A histidine on a helix of the target sat at the centre of this binding site, within reach of both CDR1 and CDR2 of a nanobody (VHH). The target was a DUF2087 domain-containing protein from Lactobacillus amylovorus, possibly a single domain of it. All structures, and every gain, loss or absence of effect described here, were computed rather than measured.

Target sequence: MNIDNFFKNGKLIVIPRKKKAKEELFHILASKFQYDKSYNEKEVNNILVKTYDDYALLRRYLVDTGYLKRDLYGKHYWRIKKSK

Starting nanobody: QVQLQESGGGLVQSGGSLRLSCAASRNILSLILIGWYRQAPGNQRELVASIDSEGSILYVDSVKGRFTISRDIAENTVYLQMNSLNPEDTAVYYCKGFEALWNTLLYYWGKGTQVTVSS

A model of the two together, with the target as the first chain:
Amino acid sequence: MNIDNFFKNGKLIVIPRKKKAKEELFHILASKFQYDKSYNEKEVNNILVKTYDDYALLRRYLVDTGYLKRDLYGKHYWRIKKSK
Amino acid sequence: QVQLQESGGGLVQSGGSLRLSCAASRNILSLILIGWYRQAPGNQRELVASIDSEGSILYVDSVKGRFTISRDIAENTVYLQMNSLNPEDTAVYYCKGFEALWNTLLYYWGKGTQVTVSS
Repeated sequence: MNIDNFFKNGKLIVIPRKKKAKEELFHILASKFQYDKSYNEKEVNNILVKTYDDYALLRRYLVDTGYLKRDLYGKHYWRIKKSK
Repeated sequence: QVQLQESGGGLVQSGGSLRLSCAASRNILSLILIGWYRQAPGNQRELVASIDSEGSILYVDSVKGRFTISRDIAENTVYLQMNSLNPEDTAVYYCKGFEALWNTLLYYWGKGTQVTVSS
């Protein structure tokens, strides 16, 4: 599945539904975050909105898939190293 | 804006190995992610493996345990070591790089290198 079909002018126009395309997309999105850095929610949103207007949806996917973690109150986010 | 050049393809017997190289015209750390893709006749290009500037790696299930993506930052080169090759791995292999520029995600394709695996 070619992920390029989901982008127009560097912006995501729809989130892929198929597993392989989603995995590719979320690795690309996770690549925008540095390891060993704490982000507040506004900073995370500012990074993600550059790709997709519904940045909260992307943020939730990144946390649910384990690319990001957050503390109990959602004040701090970190990029997590995923094992194979 | 970024030139990517693949090499290392060729003809190999089933069970054999090849190492592909993707040389970049600029520092590969300026790209947020570089990936290998392949296209068999009649199919669309499909992801094989990718590595980001922080060293995070993704493999598709069909190549896990057989292929290894790596990089040499000093040589501006990303590699794909392909072991235990079978005829279904026959494809043109492409390098693709992603760059975040002015909040826009840009991507660049290499020209491809043919890998042919004979039975």

Residues were numbered sequentially along each chain, not by an antibody scheme. Every mutation was made in the nanobody, and each trial was built on and compared with the incumbent, the best design up to that point.

## Trial 1: positions 54 and 104

Glu54Tyr (CDR2) with Thr104Ser (CDR3) outperformed the starting design in silico and became the incumbent. Tyr54 kept the glutamate's contacts with target Gln34 and Tyr35 and also reached Phe33, a loop surface plausibly suited to an aromatic ring. Ser104 settled against target Gly10, which threonine had only grazed. Neither mutation could be credited alone.

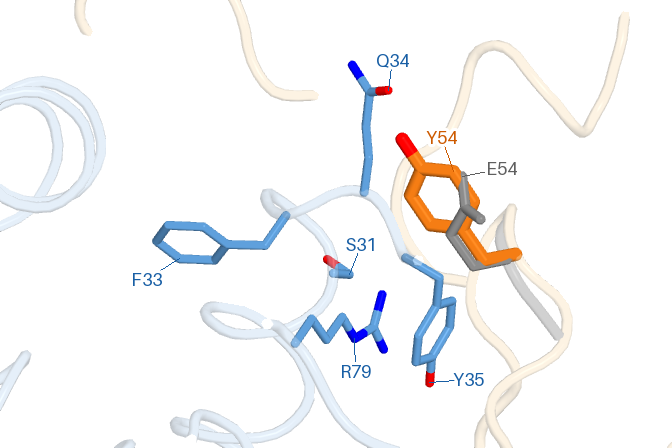
Glu54Tyr near target Phe33, Gln34 and Tyr35, with the old side chain in gray, the new one in orange and target residues in blue. Only one of the repeated predictions is pictured each time, with dashes for its possible hydrogen bonds; the description keeps to bonds found in a majority of the models.

## Trial 2: position 52

Asp52Glu in CDR2 was predicted to be strongly deleterious and was discarded. The aspartate had rested against target Ser31 and formed a salt bridge with Arg79. The variant could not be placed reliably on the target, so its contacts offered no explanation.

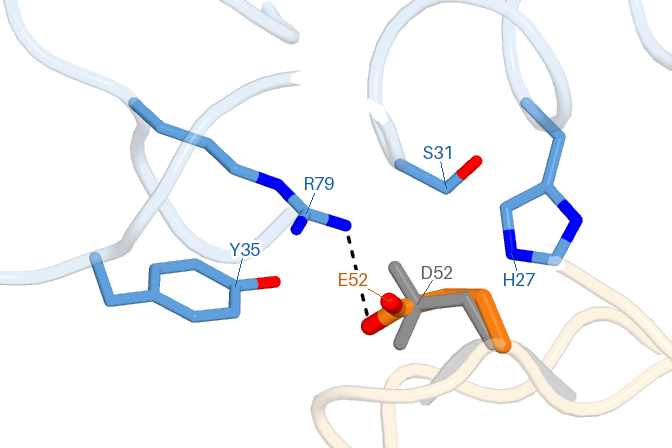
Asp52Glu with target His27, Ser31, Tyr35 and Arg79.

## Trial 3: positions 32 and 107

Ile32Leu (CDR1) with Tyr107Glu (CDR3) scored far below the incumbent. Leu32 fitted more closely against target Ser31 and Lys32 than isoleucine had. However, Glu107 put a negative charge beside target Asp4, where the tyrosine had lain, making repulsion the likelier cause.

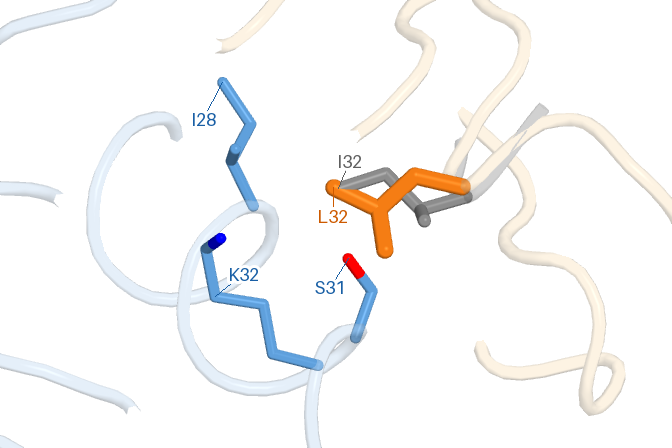
Ile32Leu with target Ile28, Ser31 and Lys32.

## Trial 4: position 98

Predicted affinity increased with Phe98Trp in CDR3, which was carried forward. Phenylalanine had contacted target Ile28, whereas tryptophan also reached Ile3 and Phe7. The larger ring probably covered this hydrophobic patch more completely. Binder Trp109 also gained packing against target Asp4.

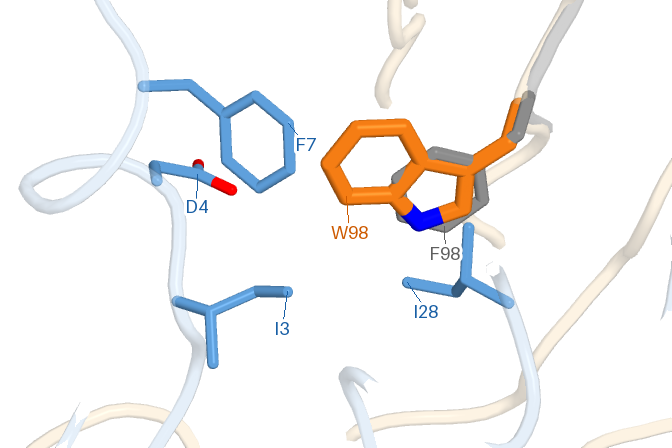
Phe98Trp with target Ile3, Asp4, Phe7 and Ile28.

## Trial 5: positions 32 and 100

Ile32Leu with Ala100Glu (CDR3) was predicted to be beneficial, and both mutations joined the incumbent. Leu32 again nestled against target Ser31 and Lys32. Glu100 formed a salt bridge with that same lysine, which alanine had scarcely reached, and binder Asn103 gained contact with target Lys50. Either mutation, or both, could have supplied the gain.

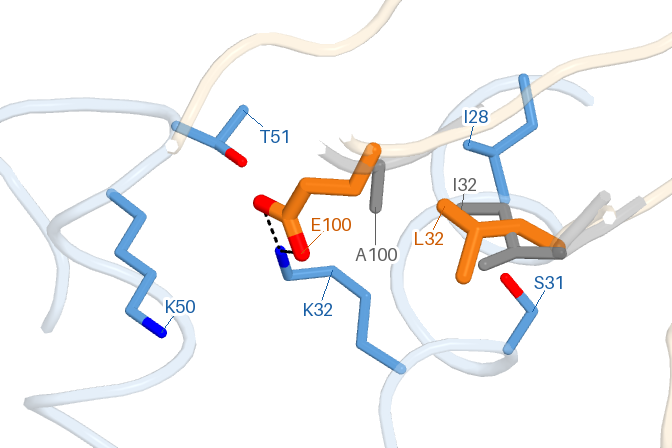
Ile32Leu and Ala100Glu with target Ile28, Ser31, Lys32, Lys50 and Thr51.

## Trial 6: position 104

Ser104Asn was predicted to be neutral, so serine stayed. Asparagine preserved the contact with target Gly10 and added a hydrogen bond to Lys11. Such a bond may gain little if it merely replaces one to water.

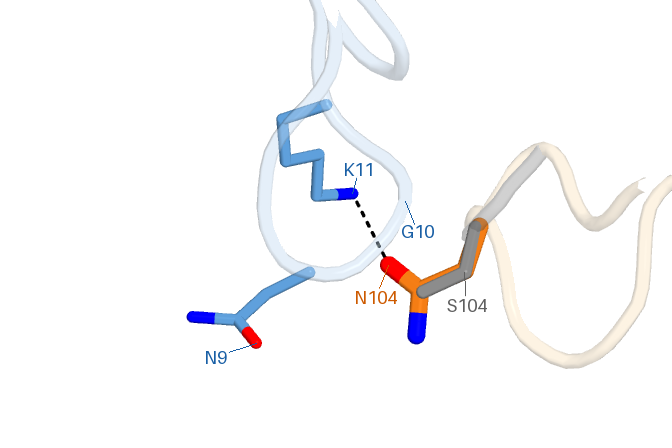
Ser104Asn with target Asn9, Gly10 and Lys11.

## Trial 7: position 100

Glu100Gln left predicted affinity essentially unchanged and was not adopted. The salt bridge to target Lys32 became a hydrogen bond, and glutamine also leaned against Lys50. A neutral polar partner apparently served this lysine about as well as an acidic one.

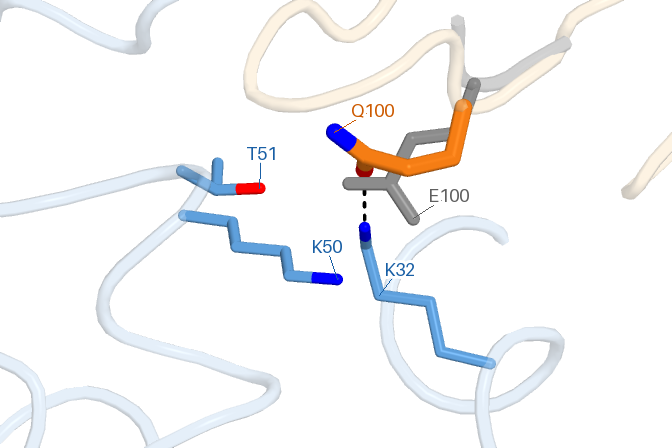
Glu100Gln with target Lys32, Lys50 and Thr51.

## Trial 8: position 52

With Asp52Tyr, predicted binding was much weaker. Tyrosine contacted target His27, Ser31 and Arg79 and hydrogen-bonded to the His27 backbone, but the salt bridge was gone. Binder Leu32, Tyr37 and Leu47 also lost contacts, suggesting that the bulky ring disturbed the wider fit.

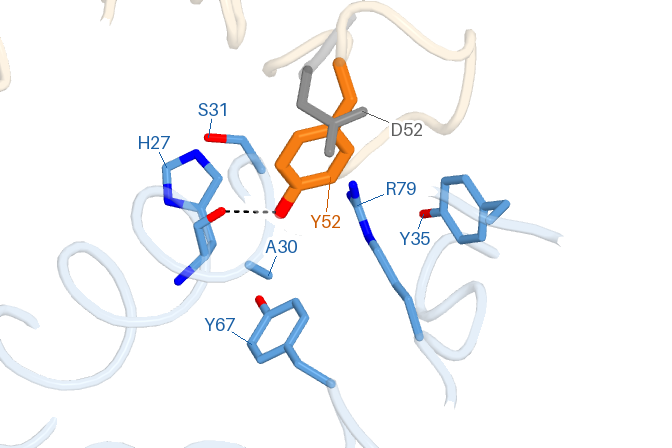
Asp52Tyr with target His27, Ser31, Tyr67 and Arg79.

## Trial 9: position 107

Tyr107Glu alone underperformed the incumbent in silico. A carboxylate again replaced the ring beside target Asp4, and framework Tyr37 and Arg45 lost their contacts with nearby target Asn2. This supported like-charge repulsion as a contributor to the loss in trial 3.

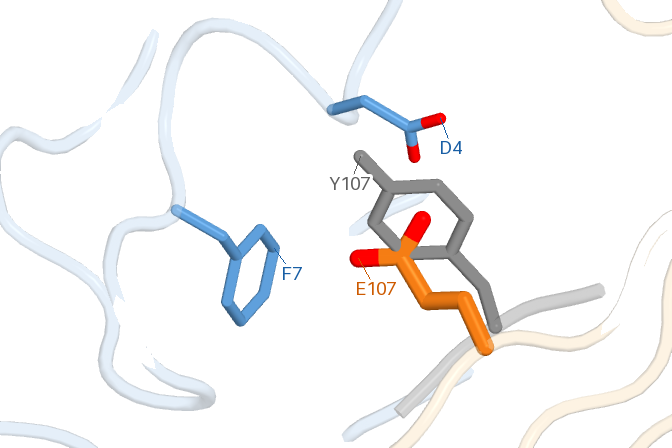
Tyr107Glu with target Asp4 and Phe7.

## Trial 10: positions 32 and 107

Predicted affinity decreased when the reversion Leu32Ile was combined with Tyr107Met. Isoleucine withdrew from target Lys32 and only brushed Ile28 and Ser31, while methionine maintained contact with Asp4. Looser CDR1 packing, loss of the aromatic ring, or both could have been responsible.

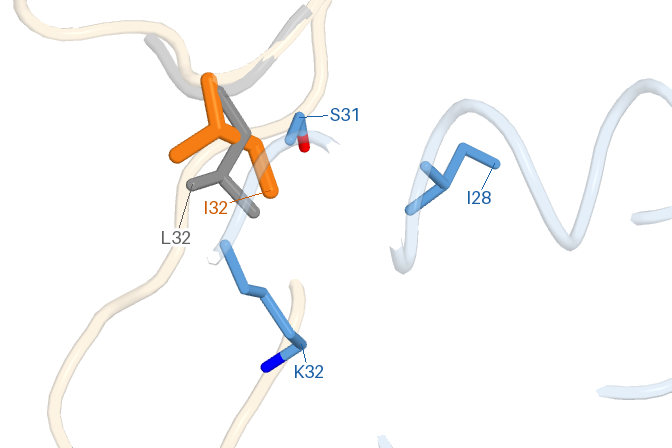
Leu32Ile with target Ile28, Ser31 and Lys32.

## Trial 11: positions 98 and 105

Trp98Met with Leu105Ser, both in CDR3, was predicted to be highly deleterious. Met98 retained target Ile28 but no longer reached Ile3 or Phe7. Ser105 lost the leucine's contact with Phe7 and its backbone hydrogen bond to target Gly10. Together they probably left the hydrophobic patch poorly covered, although their shares could not be separated.

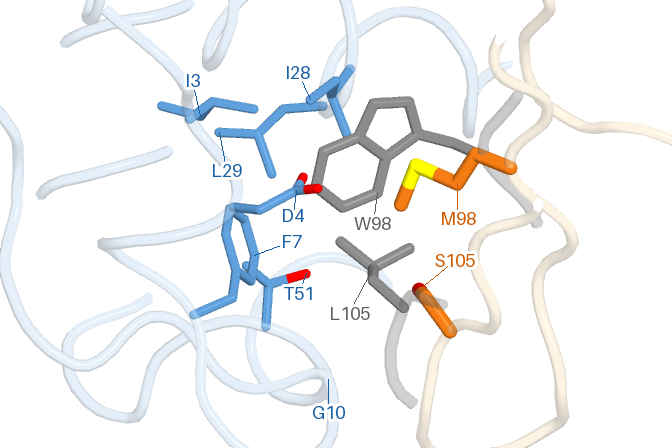
Trp98Met and Leu105Ser with target Ile3, Phe7, Gly10 and Ile28.

## Trial 12: positions 54 and 100

Tyr54Thr with Glu100His scored well below the incumbent, by a large margin. Thr54 touched target Tyr35 but lost Gln34. His100 exchanged the salt bridge to target Lys32 for a hydrogen bond and contacted Lys50. Glutamine had made similar contacts without penalty, so suspicion fell on the missing tyrosine, though histidine was not cleared.

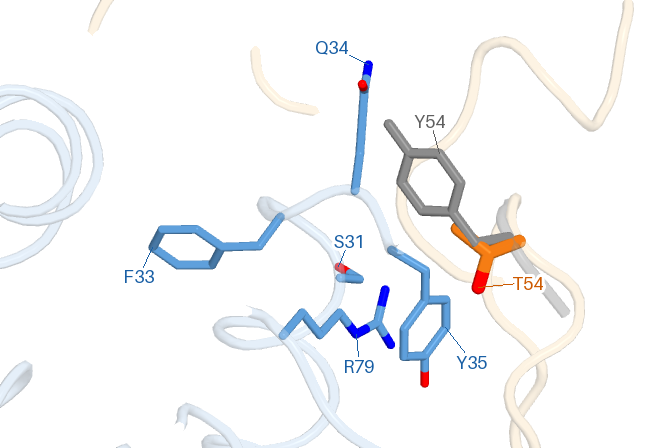
Tyr54Thr with target Phe33, Gln34 and Tyr35.

## Trial 13: positions 50 and 103

Predicted binding was weaker with Ser50His (CDR2) and Asn103Leu (CDR3). Leu103 preserved the asparagine's backbone hydrogen bond to target Lys11 and its contact with Lys50. His50 still hydrogen-bonded to target His27 but now also pressed against that residue, Glu24 and Ile28, while binder Leu33, Ser56 and Leu58 lost contacts. Crowding at position 50 was a plausible but unisolated cause.

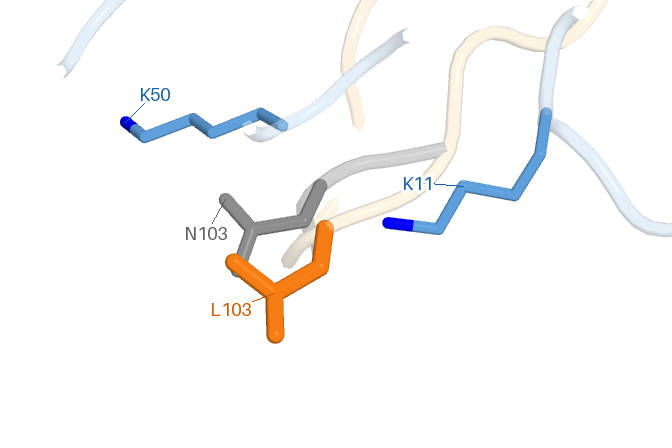
Asn103Leu with target Lys11 and Lys50.

## Trial 14: position 107

Tyr107Phe scored about level with the incumbent, which was retained. Phenylalanine lay against target Asp4 as tyrosine had, suggesting that the hydroxyl was dispensable.

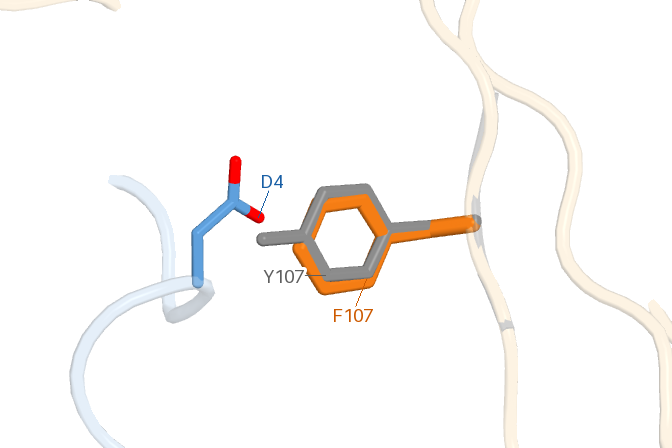
Tyr107Phe beside target Asp4.

## Trial 15: position 52

Asp52Glu, tested in the current incumbent, sharply decreased predicted affinity. Glutamate kept both the contact with target Ser31 and the salt bridge to Arg79, but binder Ser56 lost its hydrogen bond to that arginine. The extra methylene may have distorted a tight polar network, although the visible change was small for so large a loss.

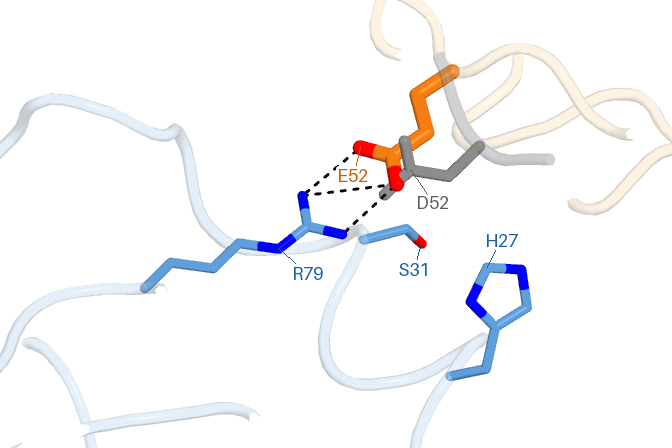
Asp52Glu with target His27, Ser31 and Arg79.

## Trial 16: positions 33 and 52

Leu33Phe (CDR1) with Asp52Glu markedly underperformed in silico. Phe33 contacted target His27 and Ile28, as leucine had. Glu52 kept the salt bridge and also touched His27, but the bond from binder Ser56 to target Arg79 was again absent. Asp52Glu alone had been enough for a large loss, so the effect of Leu33Phe remained unknown.

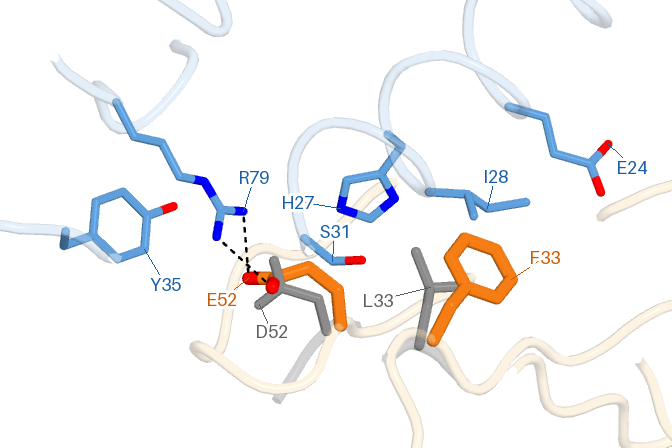
Leu33Phe and Asp52Glu with target His27, Ile28, Ser31 and Arg79.

## Trial 17: position 52

Predicted binding was far weaker with Asp52Ser. Serine gave up the salt bridge and made only glancing contact with target His27, Ser31 and Arg79. Alongside the glutamate and tyrosine results, this suggested that the position needed both a negative charge and the reach of aspartate.

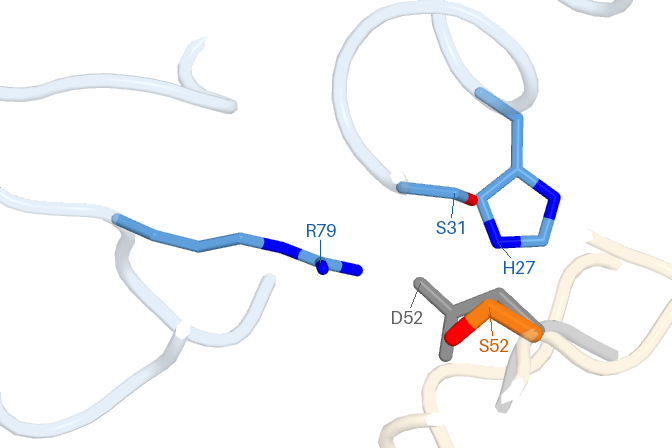
Asp52Ser with target His27, Ser31 and Arg79.

## Trial 18: positions 32 and 54

Leu32Ile with Tyr54Gly scored far below the incumbent. Ile32 kept target Ser31 but lost Lys32. Gly54, lacking a side chain, left target Gln34 and hardly reached Tyr35, and binder Ser56 lost its bond to target Arg79. The result was consistent with a role for the tyrosine ring, without isolating it.

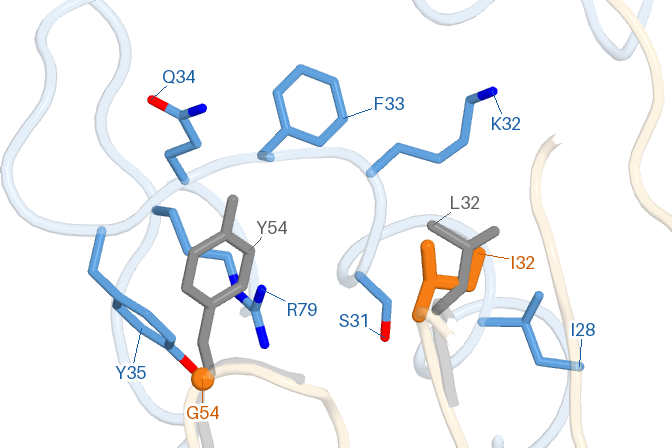
Leu32Ile and Tyr54Gly with target Ser31, Lys32, Gln34 and Tyr35.

## The final design

The best design came from trial 5 and carried Ile32Leu, Glu54Tyr, Phe98Trp, Ala100Glu and Thr104Ser. It scored far above the starting nanobody in silico, and its interface was modelled with confidence.

Final nanobody: QVQLQESGGGLVQSGGSLRLSCAASRNILSLLLIGWYRQAPGNQRELVASIDSYGSILYVDSVKGRFTISRDIAENTVYLQMNSLNPEDTAVYYCKGWEELWNSLLYYWGKGTQVTVSS

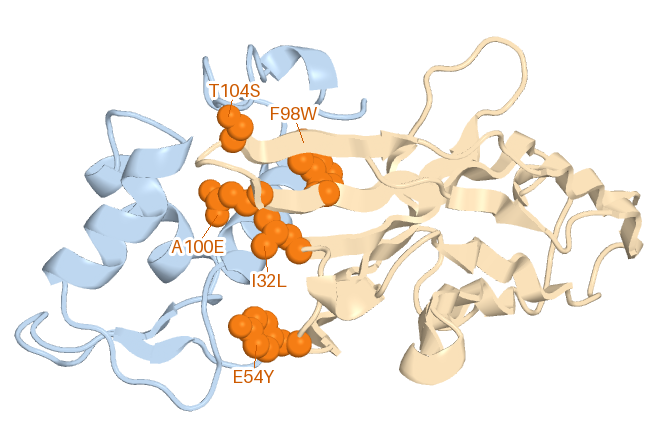
The final complex, with the target in pale blue, the binder in pale orange and side chains that differ from the start as orange spheres.

## What the predictions favored

The clearest predicted preference was for binder Asp52 opposite target Arg79, where longer, bulkier and uncharged replacements all fared much worse. The hydrophobic patch of target Ile3, Phe7 and Ile28 favored tryptophan at binder position 98, with Leu105 alongside. Paired mutations suggested, less firmly, an aromatic residue at 54 against target Gln34 and Tyr35, leucine at 32 against Ser31 and Lys32, and a small polar residue at 50 facing His27.

In the final model, binder Leu33, Ser56 and Leu58 also surrounded target His27, while binder Lys96 and Trp109 engaged target Asp4. Beside that aspartate, position 107 accepted tyrosine or phenylalanine. Position 100 accepted glutamate or glutamine opposite target Lys32, and position 104 accepted serine or asparagine.

The predictions argued against replacing binder Asp52, placing a negative charge next to target Asp4, and shrinking the side chains that covered the hydrophobic patch or the loop bearing target Tyr35.